# Reshaping an antibody against a Fusobacterium META domain protein

The target, a META domain-containing protein from Fusobacterium: MYKKIATFLAVGTLLVGCSSIGSGKNNIKNIEKQEFLLTNKYKDANITIAFEGDKVYGFSGVNRYFGGAKIDGDNIEVLNVASTMMAGPEDRMQAESGYIKLLNEADKIEVKNDSIILLTKDNEKLIFEKK

The starting antibody Fv: VH: DVQLQESGPSLVKPSQTLSLTCSVTGDSVTSDLYSWIRKFPGNRLEYMGYVDYEGYASYNPSLKSRISITRDTSKNQYYLDLNSVTTEDTATYYCANDPFDYWGQGTLVTVSA VL: DIVLTQSPATLSVTPGNSVSLSCRASQSVNIFLHWYQQKSHESPRLLIKYASTSVSGIPSRFSGSGSGTDFTLSINSVETEDFGMYFCQQLFSGPFTFGGGTKLEIK

Predicted starting complex, target first:
């Protein structure tokens, strides 16, 4: 890998709270088919995420969603998110819209045993905890 | 790890209210959507409705004038009330979570004079 | 309401052979369709979620395909424990309706 790019954030720590062991490898297999709850935004909307192979899905506040996820190292690209067609309370629909927008903008992923962090290109964080 | 268990009467008279309880263990009734489904004689399944994590309920329009789904978060239970039952409401009643990966064992309710 | 039509109503098969079960929706449900197995005196068991996504603990001989209005559950090399009822359910729009079922029975 080109060392200057690796030095930029090469230790796999784009976010402050580094674990004591920053290996730079995300083990997606450890989180397969497990639901994680969004905790740092839209707390009252019960928003969740789960990964399975090249797929991402969950509950976004009113609707369920399903899409593709390409994960390569600490990079993620979310693709073609589809949602169900349910209506709900306006505050939950607003939370859902905000969440889906950020999910579609996800750029980096950090996977731990009990948490997932998505970072957008604009440095917005989505922090999920094991449900 | 999540378990659901239906309880309530097995026999209800026509015109009365059918009342069932679903007890949830291994998860909070406030962390998911929880549904009632019934299976008629002849293997036809009907989705009845759900209660969500804030207590908002949504119902199958075919039942809307007769159905109520509520919960008690302190007991970790949710409930089905079906008013004005007839013999056509005889069915096995299931509680289930969303997205339906956990189901109760089901309870047969017979509506008969 | 979205109507799900399952065919055939009954499917007779010799163990070891493969089968396909059809579910057709009256309007698009995208990929928001689940498949269930229900054996006598048991609760429904989720087999496939979101049209084609596998479920933990379900044998790999079960697979799903389709999107929009046409969906297929495939069972490769049917085993004796696979006989029973199979239902599809849409979760795209409320009420979350079920198909009428396909009975899989020994030939």

The site centres on target strands bearing Glu52, Tyr57, Phe59, Arg64 and Phe66, together with the loop from Ala82 to Pro89 and the helical Arg92. Numbering runs sequentially along each chain, and antibody residues are marked heavy or light. Nothing here is measured in a lab: every structure and outcome comes from computation.

## Round 1: light 53 and 92

Light Thr53 rests on target Glu52 and hydrogen-bonds to Lys55, while light Phe92 lies against target Thr84 and Met85. Do light Thr53Tyr and Phe92Glu leave the starting design's binding intact?

Result: No, they severely impair predicted binding, and the starting design remains the current lead. No reliable docking arrangement emerges, so contacts cannot show which swap is responsible.

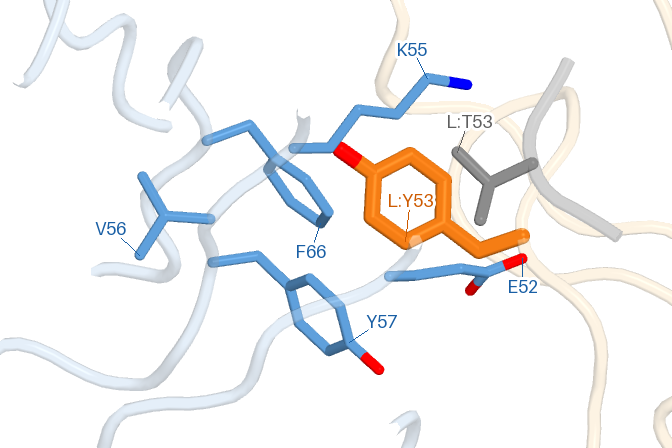
Light Thr53Tyr near target Glu52, Lys55, Tyr57 and Phe66, with the old side chain gray, the new one orange and target residues blue. Here and below, any dashes link polar atoms that lie close in one sampled model; a bond that most other predictions lack is treated as absent in the text.

## Round 2: heavy 53 and 99

Heavy Tyr53, in CDR-H2, touches target Ala45, Asn46, Phe59 and Arg92, and hydrogen-bonds to Arg92 and the backbone of Ala45 and Gly61. Heavy Pro99, in CDR-H3, leans on target Arg64. Is it correct that the heavy Tyr53Phe and Pro99Met variant outperforms the current lead?

Result: Correct; it is predicted to bind better, and both swaps carry forward. Phe53 gives up the hydrogen bonds but keeps the packing, and Met99 still meets Arg64. The hydroxyl thus seems dispensable, and flexible methionine may fit arginine's long side chain better.

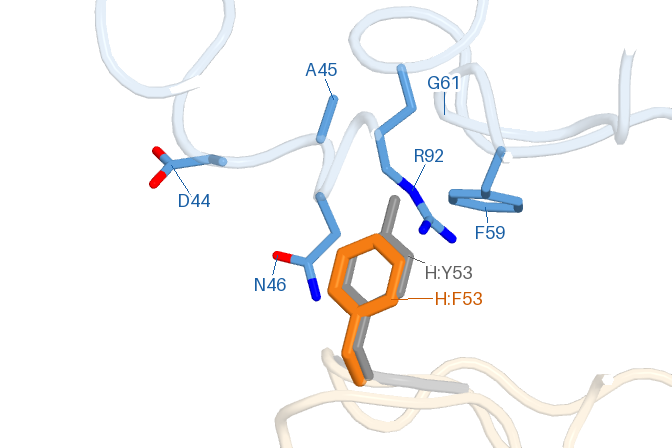
Heavy Tyr53Phe among target Ala45, Asn46, Phe59, Gly61 and Arg92.

## Round 3: light 50 and 94

Light Tyr50, in CDR-L2, sits against target Tyr57 and Phe66, and light Gly94 grazes target Met86. Can you tell me if light Tyr50Gln and Gly94Tyr compromise binding?

Result: Yes, modelled binding is badly compromised, and the lead stays. Gln50 finds no lasting partner. Tyr94 and heavy Tyr50 both reach target Met86, but light Phe92 loses Thr84. Removing a ring from the aromatic patch is a likely cost, though the bulk at 94 may also hurt.

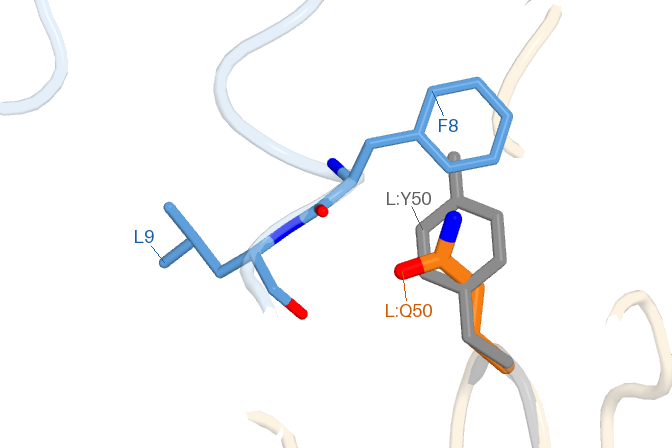
Light Tyr50Gln, with the old binder laid onto the new pose and target Phe8 and Leu9 drawn.

## Round 4: heavy 33 and 54

Heavy Leu33, in CDR-H1, contacts target Phe59, and heavy Glu54 forms a salt bridge with target Arg92. Do heavy Leu33Arg and Glu54Gln leave binding intact?

Result: Yes, and they improve it in the prediction, giving a new lead. Arg33 keeps Phe59 and hydrogen-bonds to the backbone of target Val62. Gln54 lies along Arg92 and bonds to the backbone of target Asp44. These bonds may outweigh both the lost salt bridge and Arg33's closeness to the like-charged target Arg64.

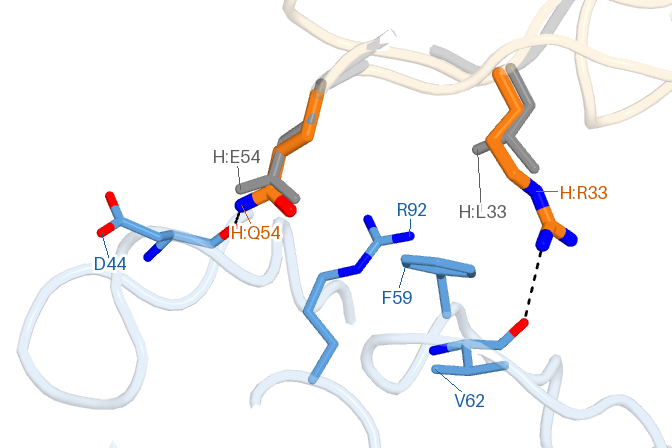
Heavy Leu33Arg and Glu54Gln with target Asp44, Phe59, Val62 and Arg92.

## Round 5: light 32 and 50

Light Phe32, in CDR-L1, nestles among target Tyr65, Phe66, Ala82, Ser83 and Thr84, while light Tyr50 covers Tyr57 and Phe66. Is it correct that light Phe32Gly with Tyr50Arg outperforms the current lead?

Result: Incorrect; it underperforms by a wide predicted margin and is dropped. Arg50 keeps both aromatic neighbours and pairs with target Glu52, though light Ser54 loses its bond to that glutamate. Gly32 only brushes Phe66, so the space vacated by its ring is the likelier problem.

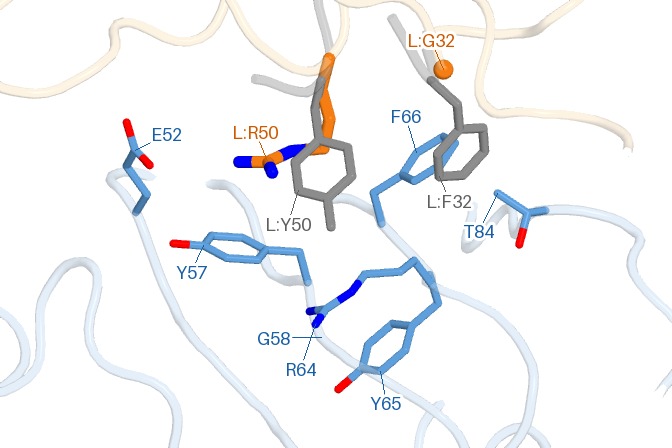
Light Phe32Gly and Tyr50Arg with target Glu52, Tyr57, Arg64, Phe66 and Thr84.

## Round 6: light 94 and 96

In CDR-L3, light Gly94 skims target Met86 and light Phe96 presses against it. Can you tell me if light Gly94Ser and Phe96Leu compromise binding?

Result: They don't; they strengthen predicted binding and join the lead. Both new residues make only faint contact with Met86, so the contacts do not explain the gain.

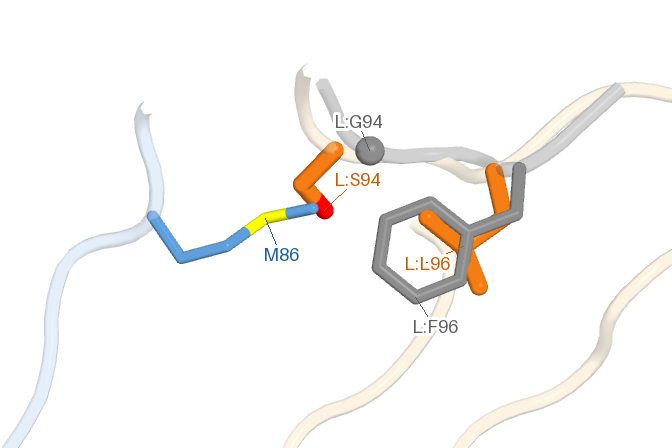
Light Gly94Ser and Phe96Leu beside target Met86.

## Round 7: heavy 52 and 98

Heavy Asp52 forms a salt bridge with target Arg92, and heavy Asp98 forms another with target Arg64. Do heavy Asp52Tyr and Asp98Leu leave binding intact?

Result: No, computed binding falls sharply, and neither is kept. The antibody shifts, with Tyr52 meeting target Gly61, Pro89 and Arg92, and Leu98 moving to Met86. Heavy Gln54 loses its bond to target Asp44. The new contacts apparently cannot repay the displacement and the loss of both charge pairs.

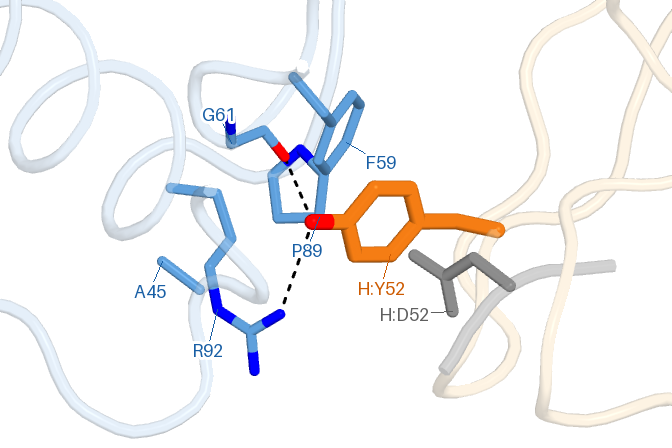
Heavy Asp52Tyr near target Phe59, Gly61, Pro89 and Arg92.

## Round 8: heavy 98 and light 92

Heavy Asp98 pairs with target Arg64. Light Phe92 covers target Thr84 and Met85 and bonds to Met85 backbone to backbone. Is it correct that heavy Asp98Gln with light Phe92Asp outperforms the current lead?

Result: Incorrect; it is expected to bind far worse, so the lead holds. Gln98 touches Phe59 and Arg64 but cannot form a salt bridge. Asp92 keeps only the backbone bond, and light Phe32 loses target Phe66. Lost charge pairing and lost packing could each contribute.

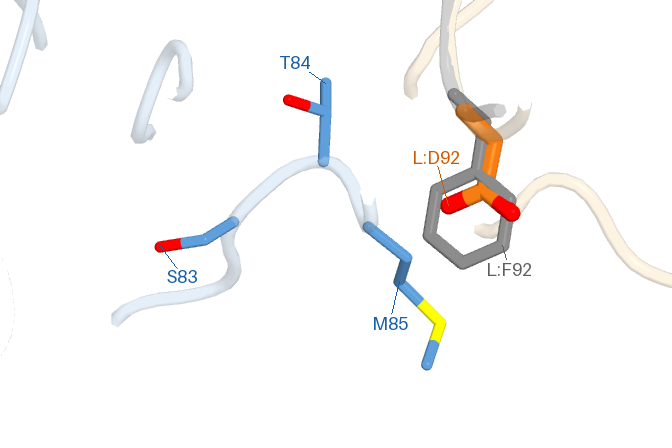
Light Phe92Asp beside target Ser83, Thr84 and Met85.

## Round 9: heavy 98 and light 32

Heavy Asp98 offsets the charge of target Arg64, and light Phe32 fills the space between target Phe66 and Thr84. Can you tell me if heavy Asp98Tyr and light Phe32Leu compromise binding?

Result: Yes, predicted binding suffers greatly, and the pair is discarded. The modelled complex is too uncertain to read contacts from, although both positions have featured in earlier losses.

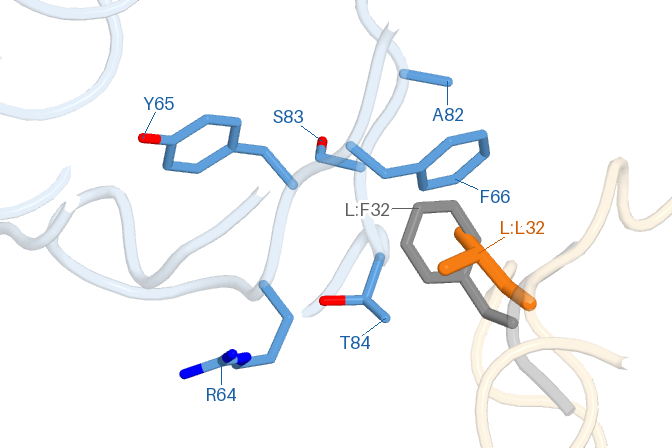
Light Phe32Leu with target Arg64, Tyr65, Phe66 and Ala82 to Thr84.

## Round 10: light 91 and 92

Light Leu91 only just reaches target Arg64, Thr84 and Met86, while light Phe92 rests on Thr84 and Met85. Do light Leu91Phe and Phe92Arg leave binding intact?

Result: Yes, predicted binding is essentially untouched, and the lead is unchanged. Phe91 settles against Arg64 and Thr84, and Arg92 on the light chain keeps both packing and the backbone bond with Met85. Light Thr53 loses target Lys55. The ring at 91 may make up for the one removed next door.

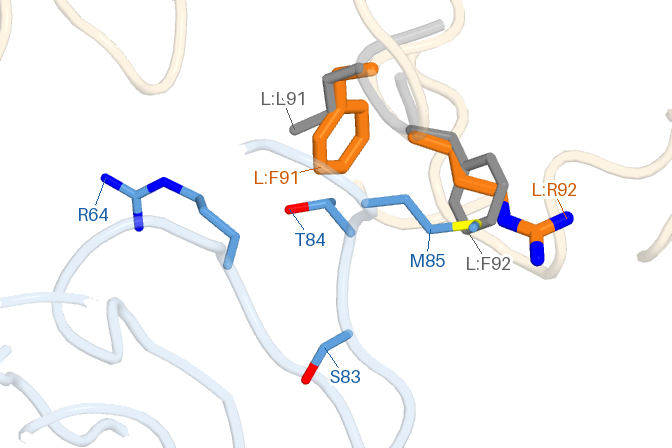
Light Leu91Phe and Phe92Arg with target Arg64, Ser83, Thr84 and Met85.

## Round 11: heavy 52 and 53

Heavy Asp52 pairs with target Arg92, and heavy Phe53 lies on target Asn46 and Phe59. Is it correct that heavy Asp52Tyr with Phe53Gln outperforms the current lead?

Result: Incorrect; it falls far behind in the prediction and is set aside. Tyr52 trades the salt bridge for contact with target Pro89, and Gln53 keeps Asn46 but loses Phe59. An ill-fitting ring at 52, a missing ring at 53, or both may be responsible.

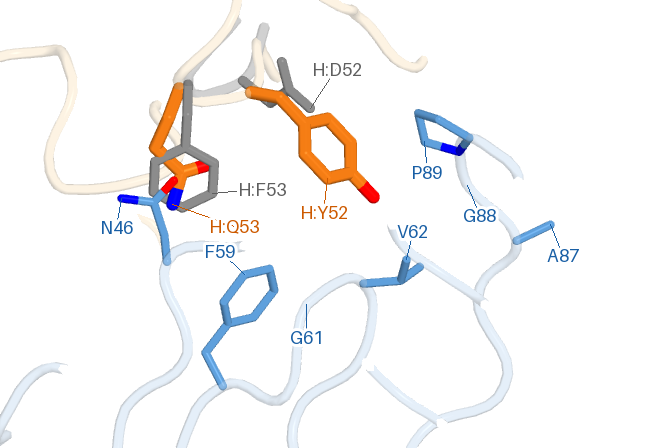
Heavy Asp52Tyr and Phe53Gln near target Asn46, Phe59 and Pro89.

## Round 12: heavy 52 and light 32

Heavy Asp52 holds target Arg92, while light Phe32 sits between target Phe66 and the Ala82 to Thr84 stretch. Can you tell me if heavy Asp52Phe and light Phe32Tyr compromise binding?

Result: Yes, modelled binding is much weaker, and the lead stands. Tyr32 adds bonds to the backbone of target Arg64 and Ala82, and Phe52 meets Val62, Gly88 and Pro89. However, the antibody moves, and heavy Arg33 and Phe53 both leave target Phe59. As in round 7, a ring at 52 may force the shift.

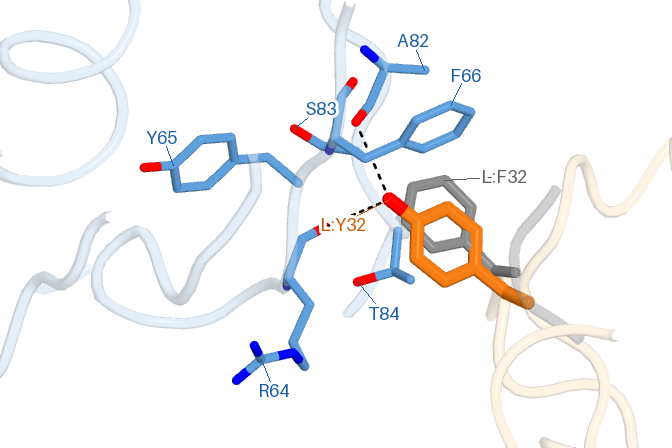
Light Phe32Tyr among target Arg64, Tyr65, Phe66 and Ala82 to Thr84.

## Round 13: light 32 and 92

Light Phe32 touches target Tyr65, Phe66 and Ala82 to Thr84, and light Phe92 continues along Thr84 and Met85. Do light Phe32Leu and Phe92Ile leave binding intact?

Result: No, they greatly impair predicted binding and are not adopted. Leu32 no longer reaches Tyr65 or Ala82, Ile92 keeps Met85 but loses Thr84, and heavy Arg33 comes off target Phe59. Hydrophobicity alone seems insufficient here, as the smaller branched side chains cover less than the flat rings.

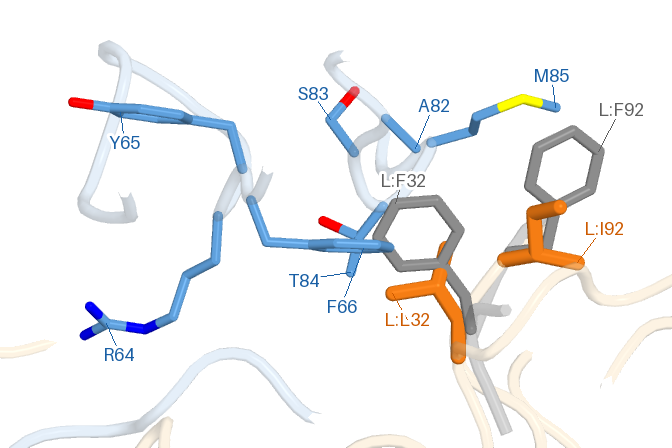
Light Phe32Leu and Phe92Ile with target Tyr65, Phe66 and Ala82 to Met85.

## Round 14: light 31 and 53

Light Ile31 contacts target Phe66, and light Thr53 hydrogen-bonds to target Lys55. Is it correct that light Ile31Val with Thr53Leu outperforms the current lead?

Result: Correct; its computed binding is better, and it becomes the lead. Val31 keeps Phe66, while Leu53 exchanges the hydrogen bond for packing against target Glu52, Tyr57 and Phe66. Light Lys49 stops packing against Tyr57. Leucine's nonpolar cover of the aromatic patch is a plausible reason, though the swaps are not tested separately.

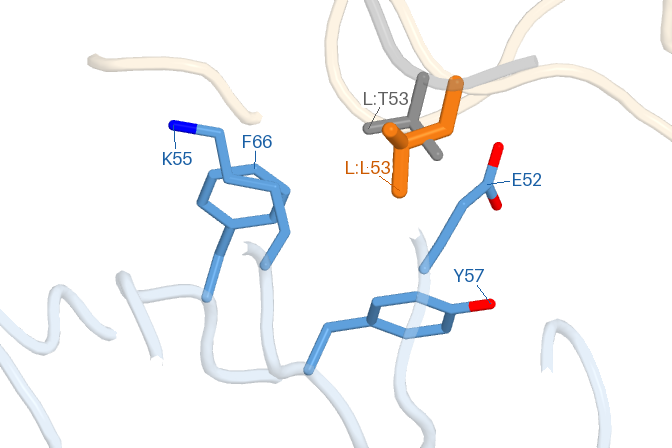
Light Thr53Leu near target Glu52, Lys55, Tyr57 and Phe66.

## Round 15: heavy 52 and light 91

Heavy Asp52 is salt-bridged to target Arg92, and light Leu91 has only glancing contact with target Thr84 and Met86. Can you tell me if heavy Asp52Met and light Leu91Phe compromise binding?

Result: No, predicted binding is intact at about the same level, and the lead stays. Met52 lies along Arg92 and Phe91 meets target Arg64 and Thr84, while heavy Arg33 loses Phe59 and heavy Gln54 loses Asp44. The salt bridge therefore seems replaceable, perhaps because methionine bends where rings cannot, or because Phe91 compensates.

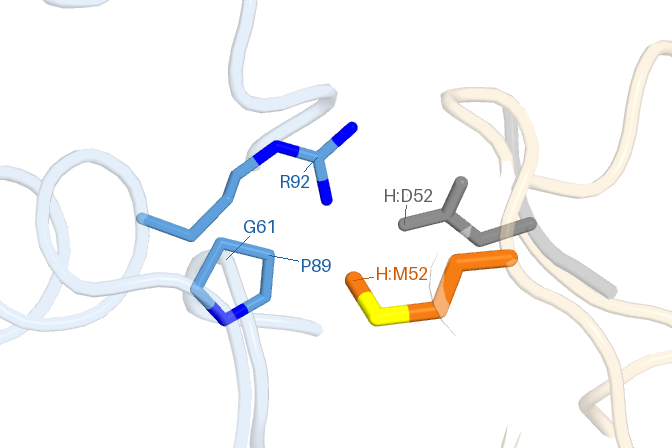
Heavy Asp52Met beside target Gly61, Pro89 and Arg92.

## The best design

The round 14 design is the best overall, with a confidently modelled interface and far better predicted binding than the start. It carries heavy Leu33Arg, Tyr53Phe, Glu54Gln and Pro99Met, and light Ile31Val, Thr53Leu, Gly94Ser and Phe96Leu.

Its sequence: VH: DVQLQESGPSLVKPSQTLSLTCSVTGDSVTSDRYSWIRKFPGNRLEYMGYVDFQGYASYNPSLKSRISITRDTSKNQYYLDLNSVTTEDTATYYCANDMFDYWGQGTLVTVSA VL: DIVLTQSPATLSVTPGNSVSLSCRASQSVNVFLHWYQQKSHESPRLLIKYASLSVSGIPSRFSGSGSGTDFTLSINSVETEDFGMYFCQQLFSSPLTFGGGTKLEIK

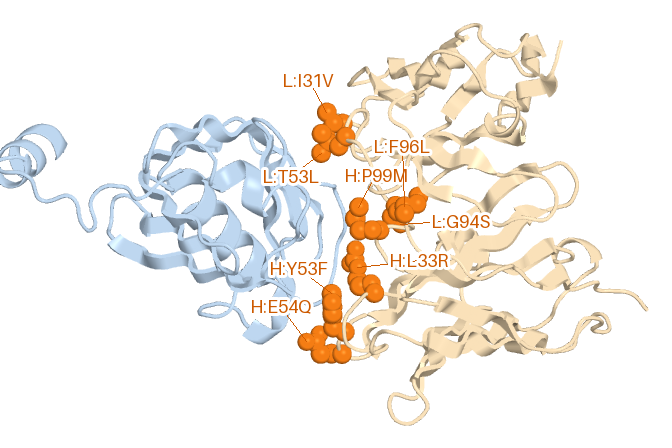
The whole final complex, with the target pale blue, the antibody pale orange and the changed side chains as orange spheres.

## What does this target want from a binder?

Every swap comes in a pair, so single-position preferences are inferences. The predictions favor aromatic and nonpolar cover of target Tyr57, Phe66 and the Ala82 to Met86 loop. Light Phe32 and Tyr50 supply rings, with Val31 and Leu53 alongside, serine at 94 and leucine at 96. Light 92 suits phenylalanine, although arginine is tolerated together with Phe91.

On the heavy chain, they favor Asp98 opposite target Arg64, with Met99 beside it, and Phe53 against target Phe59. Arg33 and Gln54 provide hydrogen bonds to the target backbone. Heavy 52 suits aspartate facing target Arg92, with methionine tolerated alongside light Phe91.

The predictions argue against replacing light Phe32, light Tyr50 or heavy Asp98, placing a ring at heavy 52, or placing an acid at light 92. Every pair containing one of those changes ranks far worse, even when it creates new contacts.